# Mutating a minibinder against eIF2A

The target is vertebrate eukaryotic translation initiation factor 2A (eIF2A), or the portion of it shown here. The site is a stretch of β-strands and loops, where the 68-residue binder pairs its fifth strand with a target strand.

Target sequence: MAPSTPLLTVRGSEGLYMVNGPPHFTESTVFPRESGKNCKVYTFSKDGTLFAWSNGEKVNIISVTNKELLHSFDLPKAVCLEFSPKNTVLATWQPYTTSKDGTAGVPNLQLYDVKTGTCLKSFIQKKMQNWCPSWSEDETICARNVNNEVHFFENNNFSMERFMK

Starting binder: MSDDEPYRVTLEQVGEDEYVLTVEFLESGEIQRQDVNLPPGSVRTVRVVFERPDEPDVIIEIVLVAQA

Predicted complex (target, then binder):
């Protein structure tokens, strides 16, 4: 078993690219280079096994370890991304907007199941500050602050909302 | 990418889980170094800024990932 070299993801004037570490710094084949103008946001999962990014049209998830595309979502306005601690959920956030006639907010926070790519739940989350739900490390609790309450979900069951003041 | 990049990023292992990240801004020759502890299964983000007189700062974000 040979030790692996670290992976480097660099964002700068050249855009966003991913290279293997020493000694050769070869460009990784798992992630194509993105123009800086098109890439709004990117993130690794906590353990580095998953990578998600926006290319200005889609949000994509790849498995870094398996070198394959897992899912692609049509979310051209996404500017925030975060994986849950055990990599079961990808949270996505877009700036808040209202319907064309101004009568209703448009849900702008989505929780996607990483395994299936399905949307588990959507919310309206107006502010970018503290946009992402908070998970316990084992993901048995997921919580959001909503007005003067804490709304929480057990075991990523987002159809059964519970709350406390 | 060829010699067109405005900066050079290198990483050197200097101990168990210990690395030195070196970033050179090629226009000025300025070099910044940062010690990084990168145990297996970890992700670290380093943000490097090169200040320029009368021009916007050059900001480079580098995410280092060590596989488990």
């Amino acid at each position: 078993m040979a030790p692996s070299t670290p992976l480097l993801t660099v964002r700068g004037s050249e855009g966003l690219y991913m290279v293997n570490g020493p000694p050769h710094f070869t460009e990784s084949t798992v992630f194509p280079r993105e123009s800086g103008k098109n890439c709004k946001v990117y993130t690794f999962s906590k353990d580095g096994t998953l990578f998600a990014w926006s290319n200005g049209e889609k949000v994509n998830i790849i498995s870094v370890t398996n070198k394959e595309l897992l899912h692609s979502f049509d979310l051209p306005k996404a500017v925030c991304l975060e994986f849950s601690p055990k990599n079961t959920v990808l949270a996505t956030w877009q700036p808040y907007t209202t319907s064309k006639d101004g009568t209703a907010g448009v849900p702008n926070l989505q929780l996607y199941d990483v395994k299936t790519g399905t949307c588990l739940k959507s919310f309206i989350q107006k502010k970018m500050q503290n946009w992402c739900p908070s998970w316990s490390e084992d993901e048995t609790i997921c919580a959001r602050n909503v007005n003067n309450e804490v709304h929480f979900f057990e075991n990523n069951n987002f159809s059964m909302e519970r709350f406390m003041k | 990418m060829s010699d067109d990049e405005p900066y050079r990023v290198t990483l050197e292992q200097v101990g168990e889980d210990e690395y030195v990240l070196t970033v050179e801004f090629l226009e000025s020759g300025e070099i910044q170094r940062q010690d990084v502890n990168l145990p297996p299964g970890s992700v670290r983000t380093v943000r490097v800024v090169f200040e320029r007189p009368d021009e916007p700062d050059v900001i480079i974000e580098i995410v280092l990932v060590a596989q488990a």

All structures and effects described here come from computation rather than measurement. Each variant is built on, and compared with, the current lead, meaning the best design so far. Mutated residues are always the binder's.

## Ser2 to Ile, Val63 to Ile, Ala66 to Leu

Ser2 and Ala66 make no consistent contact, while Val63 pairs with target Thr9 and rests against Tyr42 and Phe44. With these mutations, the complex is predicted to form far more readily, and this becomes the current lead.

Ile63 keeps those contacts, Ile2 reaches target Tyr17 and Val19, and Leu66 covers target Ser4, Thr5 and Pro6. Binder Gln67 gains hydrogen bonds to target Gly48 and Thr65. Burying more nonpolar surface probably helps, though no single mutation can be credited.

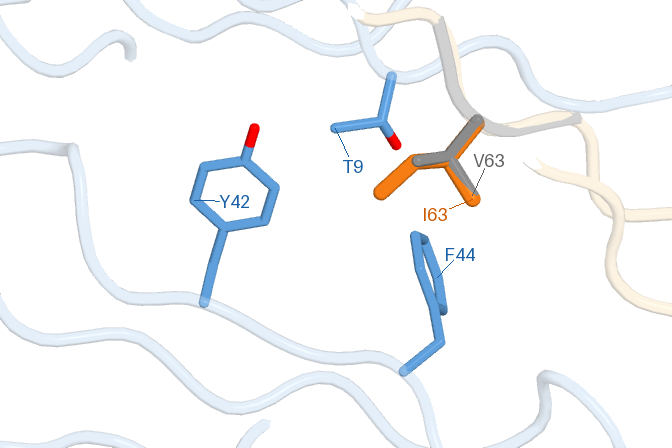
Val63 to Ile, with the old side chain gray, the new one orange, and target Thr9, Tyr42 and Phe44 blue. The close-ups each come from a single predicted structure, whose polar contacts are dashed; the description keeps to bonds found in a majority of the models.

## Tyr19 to Glu, Glu61 to Arg, Leu66 to Arg

Tyr19 and Leu66 both touch target Pro6. Glu61 pairs with the backbone of target Arg11 and hydrogen-bonds to Tyr42. Relative to the current lead, the modelled interaction is much weaker, with no reliable placement. Charges probably suit the nonpolar proline poorly, and Arg61 may repel target Arg11.

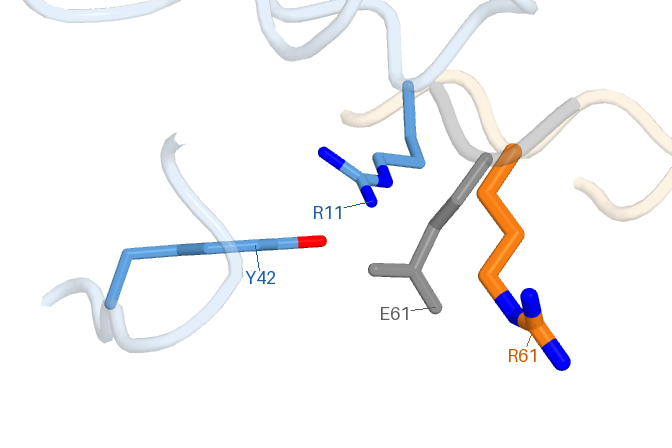
Glu61 to Arg beside target Arg11 and Tyr42.

## Leu11 to His, Leu66 to Phe

Leu11 sits among target Pro6, Leu8 and Pro22, and Leu66 lies along target Ser4 to Pro6. These mutations yield a far looser predicted binder, whose position is uncertain. Histidine may be too polar for this greasy patch.

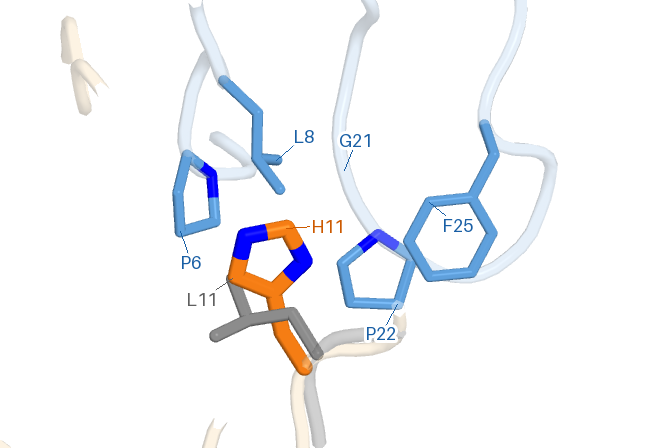
Leu11 to His, overlaid on the earlier pose, near target Pro6, Leu8 and Pro22.

## Leu64 to Pro, Val65 to Phe, Leu66 to Ala

Leu64 touches target Leu8, and Leu66 target Pro6. Val65 pairs with target Leu7 and contacts Phe44 and Gly48. Computed binding appears badly compromised, and no dependable complex emerges. Proline likely distorts the pairing strand, while alanine offers less surface to bury.

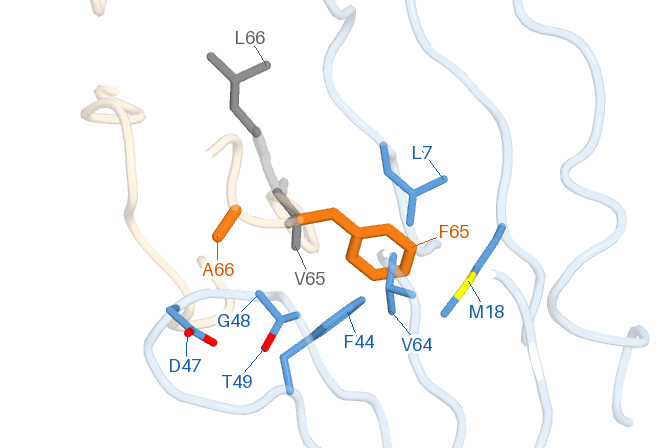
Val65 to Phe and Leu66 to Ala, overlaid on the earlier pose, near target Leu7, Phe44 and Gly48.

## Glu5 to Leu, Leu11 to Phe, Leu64 to Phe

Glu5 lies against target Tyr17 and the like-charged Glu14, and both leucines touch target Leu8. What this produces is much weaker predicted binding, without a clear pose. Two added rings may crowd target Leu8, outweighing any relief of repulsion.

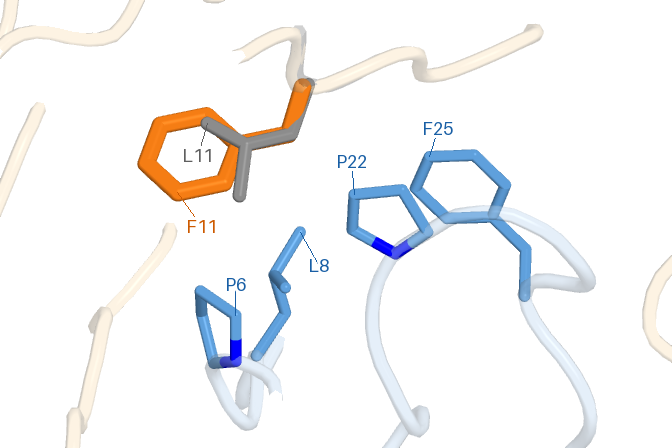
Leu11 to Phe among target Pro6, Leu8, Pro22 and Phe25.

## Ile2 to Tyr, Val43 to His, Glu61 to Pro

Ile2 contacts target Tyr17 and Val19, Val43 grazes target Phe44 to Gly48, and Glu61 pairs with target Arg11. Against the current lead, this variant likely loses heavily on predicted binding, and its placement is unresolved. Proline lacks a backbone NH, so strand pairing plausibly suffers.

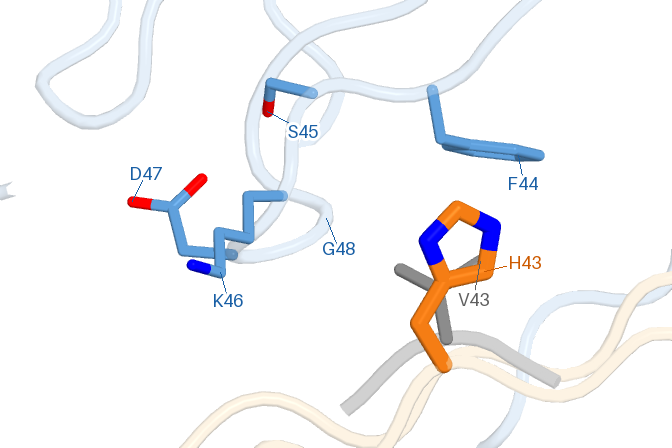
Val43 to His beside target Phe44 through Gly48.

## Glu5 to Lys, Tyr7 to Trp, Leu64 to Tyr

Glu5 neighbors target Glu14, Tyr7 covers target Val10 and Gly12, and Leu64 meets target Leu8. After mutation, the complex is expected to form far less readily, with no trustworthy geometry. Lysine should suit a nearby glutamate, so the bulkier aromatics are the likelier trouble.

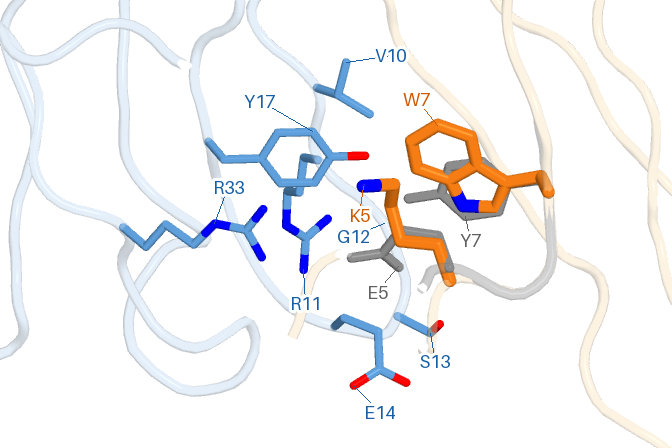
Glu5 to Lys and Tyr7 to Trp, overlaid on the earlier pose, near target Val10, Glu14 and Tyr17.

## Tyr7 to Gln, Ile60 to Leu, Gln67 to Glu

Tyr7 rests on target Val10, which Ile60 only brushes, and Gln67 hydrogen-bonds to target Gly48 and Thr65. These mutations make the modelled interaction much weaker than the current lead's.

Gln7 and Leu60 hardly reach the target, and binder Ile2 lets go. Glu67 keeps target Thr65 but loses the Gly48 backbone, perhaps because a carboxylate cannot donate a hydrogen bond.

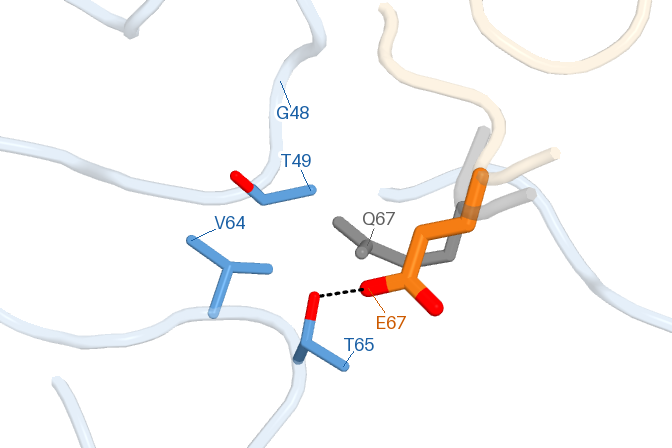
Gln67 to Glu near target Gly48 and Thr65.

## Ile2 to Leu, Leu21 to Asn, Leu64 to Ile

Ile2 touches target Tyr17 and Val19. Leu64 presses on target Leu8, which Leu21 skims. The result is a far looser binder in the prediction. Leu2 and Asn21 make no lasting contact, and Ile64 only a faint one. Leucine's shape may matter at position 64, and asparagine could unsettle the binder's fold.

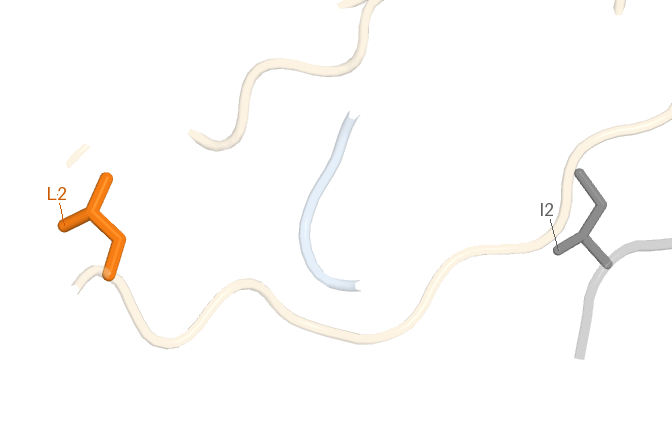
Ile2 to Leu, with the old binder overlaid on the new pose and no target residue close enough to draw.

## Leu11 to Gln, Leu66 to Phe

Both leucines contact target Pro6. Predicted binding appears to suffer greatly, and no clear pose is found. A polar residue at position 11 is again suspect, but both such variants also carry Phe66, so the causes cannot be separated.

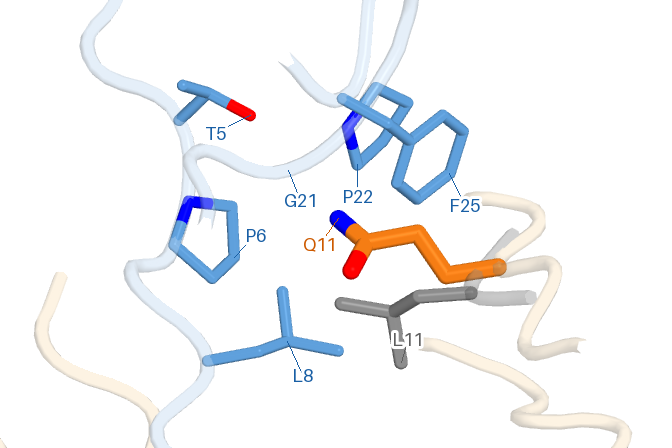
Leu11 to Gln, overlaid on the earlier pose, near target Pro6, Leu8 and Pro22.

## Tyr19 to Trp, Ile62 to Val

Tyr19 touches target Pro6, and Ile62 target Val10. What this pair produces is tighter predicted binding, and it becomes the current lead.

Trp19 spans target Pro6 and Pro22, while Val62 meets target Leu8 and Val10. Binder Tyr7, Val9 and Thr10 pick up target Glu14, Val10 and Phe25 respectively, although binder Ile2 disengages. Prolines stack well on aromatic rings, so the larger indole may help, and valine may let the sheets settle together.

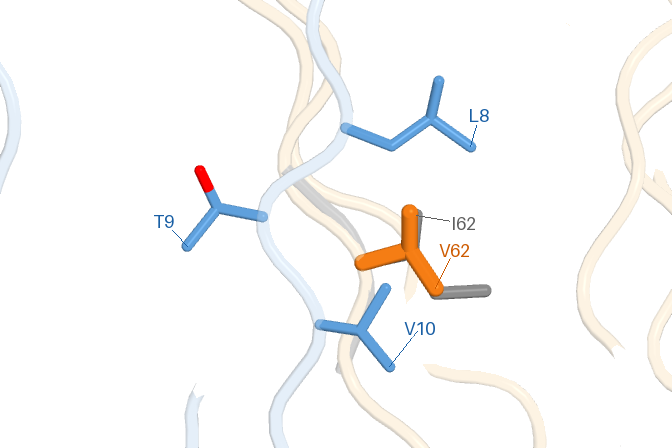
Ile62 to Val beside target Leu8, Thr9 and Val10.

## Tyr7 to Phe, Ile59 to Trp, Glu61 to Gly

Tyr7 now lies on target Glu14 and Tyr17. Ile59 grazes target Arg11, with which Glu61 pairs. Against the current lead, this variant is predicted to lose by a wide margin.

The binder shifts, with Phe7 on target Val10 and Trp59 on target Arg11. Gly61 loses the glutamate's hydrogen bonds, suggesting that flexible glycine frays the strand.

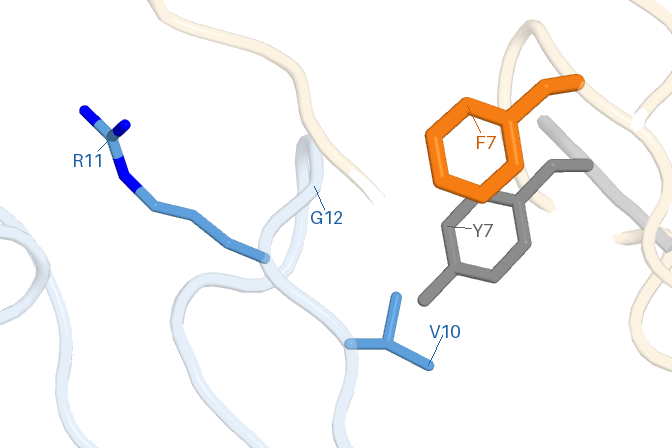
Tyr7 to Phe, with the old binder overlaid on the new pose, near target Val10, Arg11 and Gly12.

## Glu61 to Arg, Val65 to Glu

These residues pair with target Arg11 and Leu7 respectively. Upon mutation, the modelled complex forms far less readily and has no reliable structure. Arg61 probably faces a like charge, while Glu65 would bury a charge against target Phe44.

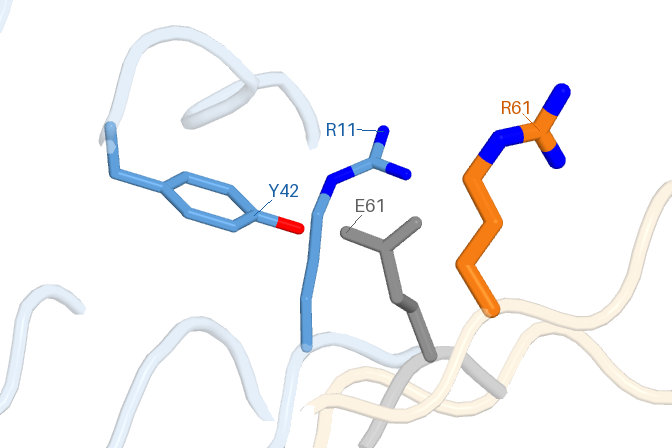
Glu61 to Arg, overlaid on the earlier pose, beside target Arg11 and Tyr42.

## Thr10 to Glu, Leu11 to Phe, Ile63 to Thr

Thr10 touches target Phe25, Leu11 the target's proline patch, and Ile63 target Tyr42 and Phe44. Relative to the current lead, the computed interaction is much weaker.

Glu10 largely releases target Phe25. Phe11 takes it up but loses target Pro22, as does binder Trp19. Thr63 hydrogen-bonds to target Tyr42, which may be a poor trade for nonpolar packing.

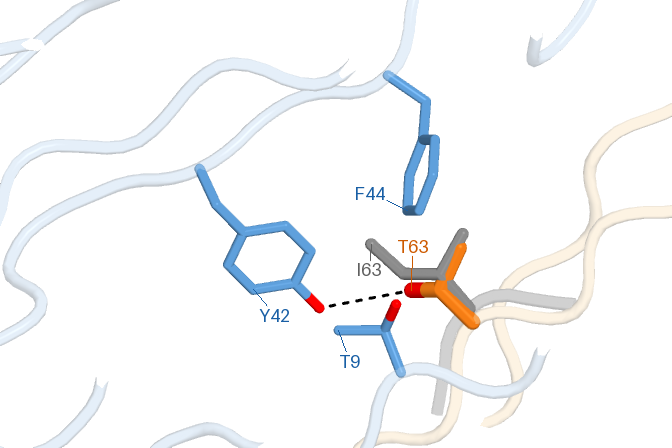
Ile63 to Thr beside target Thr9, Tyr42 and Phe44.

## Asp4 to Asn, Val9 to Ala, Val65 to Met

Asp4 skims target Ser13 and Lys37, Val9 touches target Val10, and Val65 target Phe44 and Gly48. Together, these mutations yield a looser predicted binder.

Asn4 hydrogen-bonds to target Tyr17, and Met65 adds packing with target Leu7 and Val64. However, Ala9 loses contact and binder Thr10 leaves target Phe25, losses that may outweigh the gains.

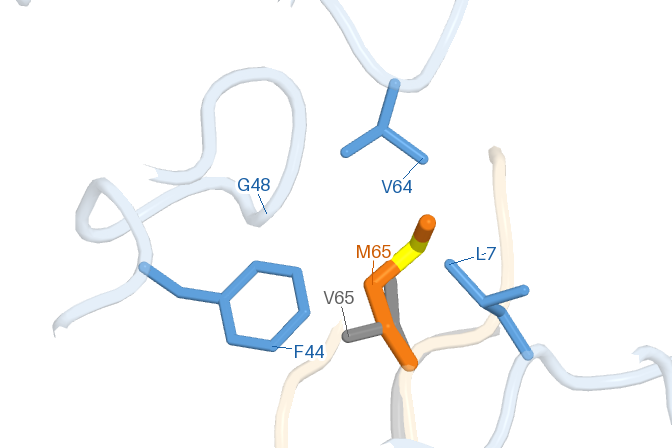
Val65 to Met among target Leu7, Phe44, Gly48 and Val64.

## Tyr7 to Lys, Ile60 to Trp, Val62 to Met

Tyr7 contacts target Glu14 and Tyr17, Ile60 brushes target Val10 to Ser13, and Val62 meets target Leu8 and Val10. Computed binding appears severely impaired, leaving the pose uncertain. Larger side chains at positions 60 and 62 may hold the strands apart.

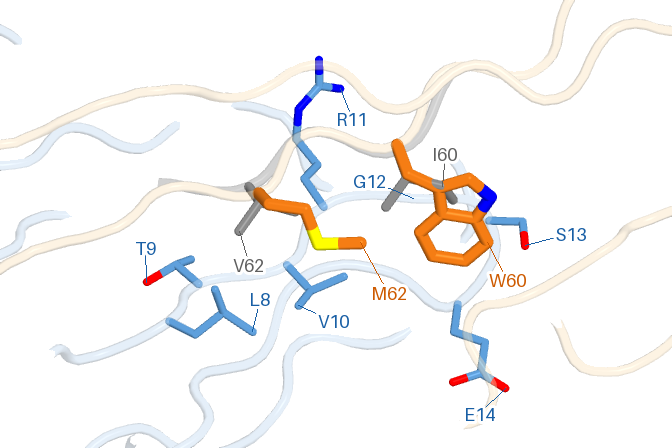
Ile60 to Trp and Val62 to Met along target Leu8 through Glu14.

## Leu38 to Ile, Val65 to Phe

Leu38 rests on target Pro6, and Val65 on target Phe44 and Gly48. What follows is weaker predicted binding. Ile38 scarcely reaches the proline. Phe65 stays paired but trades target Phe44 for Val64 and Thr65, perhaps because the ring cannot fit where valine sits.

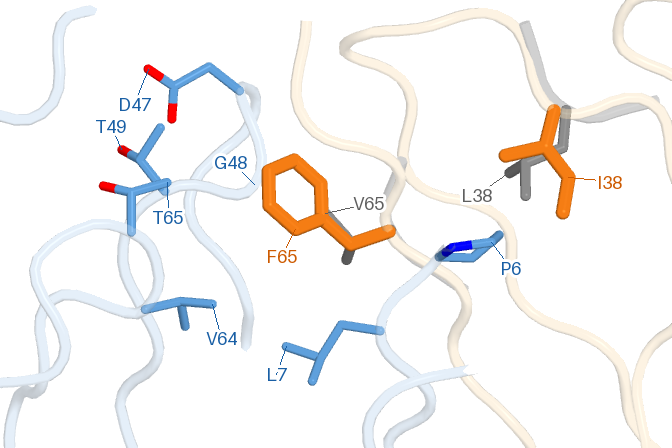
Val65 to Phe and Leu38 to Ile near target Pro6, Gly48, Val64 and Thr65.

## Glu5 to Arg, Gln67 to Leu

In the current lead, Glu5 only grazes target Ser13, and Gln67 lightly touches the target around Gly48 and Thr65. This variant likely ties on predicted binding and is not carried forward.

Arg5 lies against target Glu14 and hydrogen-bonds to Tyr17, while Leu67 meets target Thr49 and Val64. Repulsion between Arg5 and target Arg33 may offset those gains.

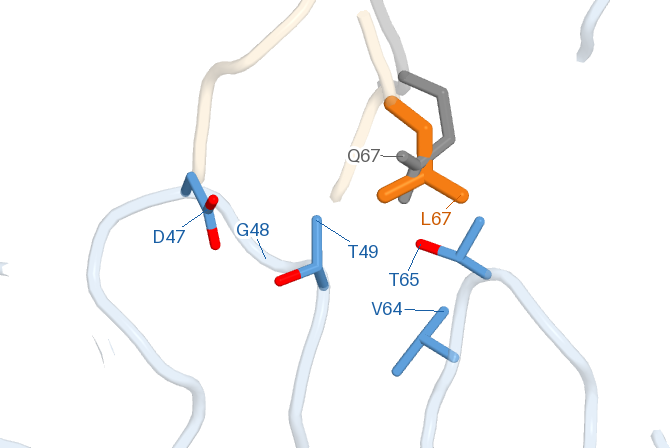
Gln67 to Leu near target Thr49 and Val64.

## Tyr7 to Phe, Glu61 to Trp, Val62 to Leu

Tyr7 touches target Glu14 and Tyr17, Glu61 bonds to target Arg11 and Tyr42, and Val62 contacts target Leu8 and Val10. With these mutations, the complex is predicted to form far less readily.

Trp61 keeps the backbone pairing but loses the bond to target Tyr42. Phe7 and Leu62 rest only on target Val10, and binder residues 9 to 11 shed contacts. The added bulk may disturb the fit.

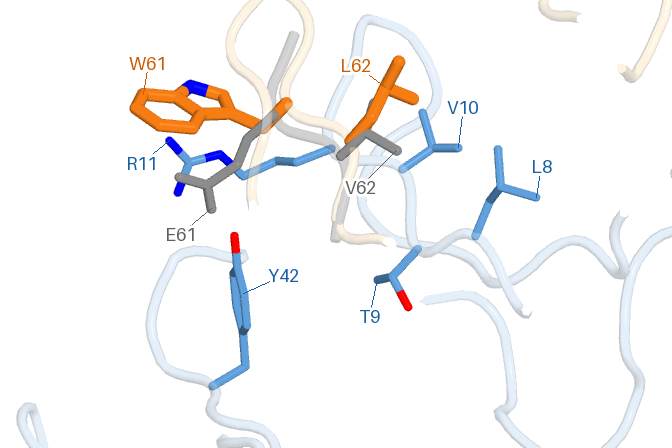
Glu61 to Trp and Val62 to Leu near target Leu8, Val10, Arg11 and Tyr42.

## What this target wants from a binder

The best design combines Ser2 to Ile, Val63 to Ile and Ala66 to Leu with Tyr19 to Trp and Ile62 to Val. It is predicted to bind far better than the starting binder.

Final binder: MIDDEPYRVTLEQVGEDEWVLTVEFLESGEIQRQDVNLPPGSVRTVRVVFERPDEPDVIIEVILVLQA

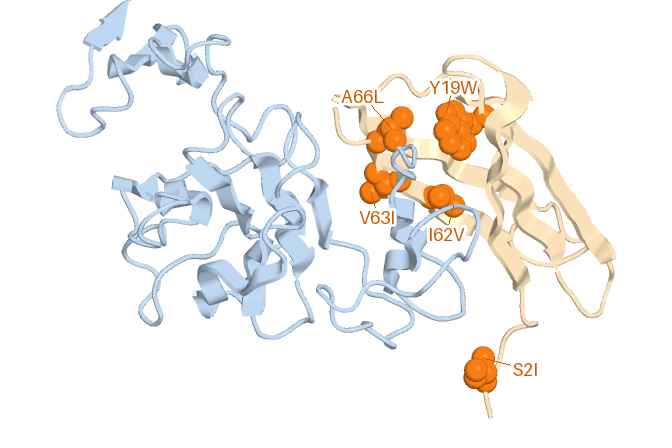
The final complex, with the target pale blue, the binder pale orange and the mutated side chains as orange spheres.

The predictions favor an intact strand in which binder positions 61, 63 and 65 pair with target Arg11, Thr9 and Leu7. They prefer glutamate at 61, hydrogen-bonded to target Tyr42, followed by aliphatic residues: Val62 and Leu64 against target Leu8, and Ile63 and Val65 against target Phe44.

They also favor nonpolar cover for target Pro6 from binder Leu11, Trp19, Leu38 and Leu66. Binder Tyr7, Val9 and Thr10 extend the interface to target Tyr17, Val10 and Phe25, while extra contacts from the binder's ends bring no consistent gain.

Variants fare worse in the predictions when they put proline, glycine or aromatic bulk in the pairing strand, arginine at 61, or polar groups on the nonpolar patches. Because the mutations come in groups, each of these single-position preferences remains an inference.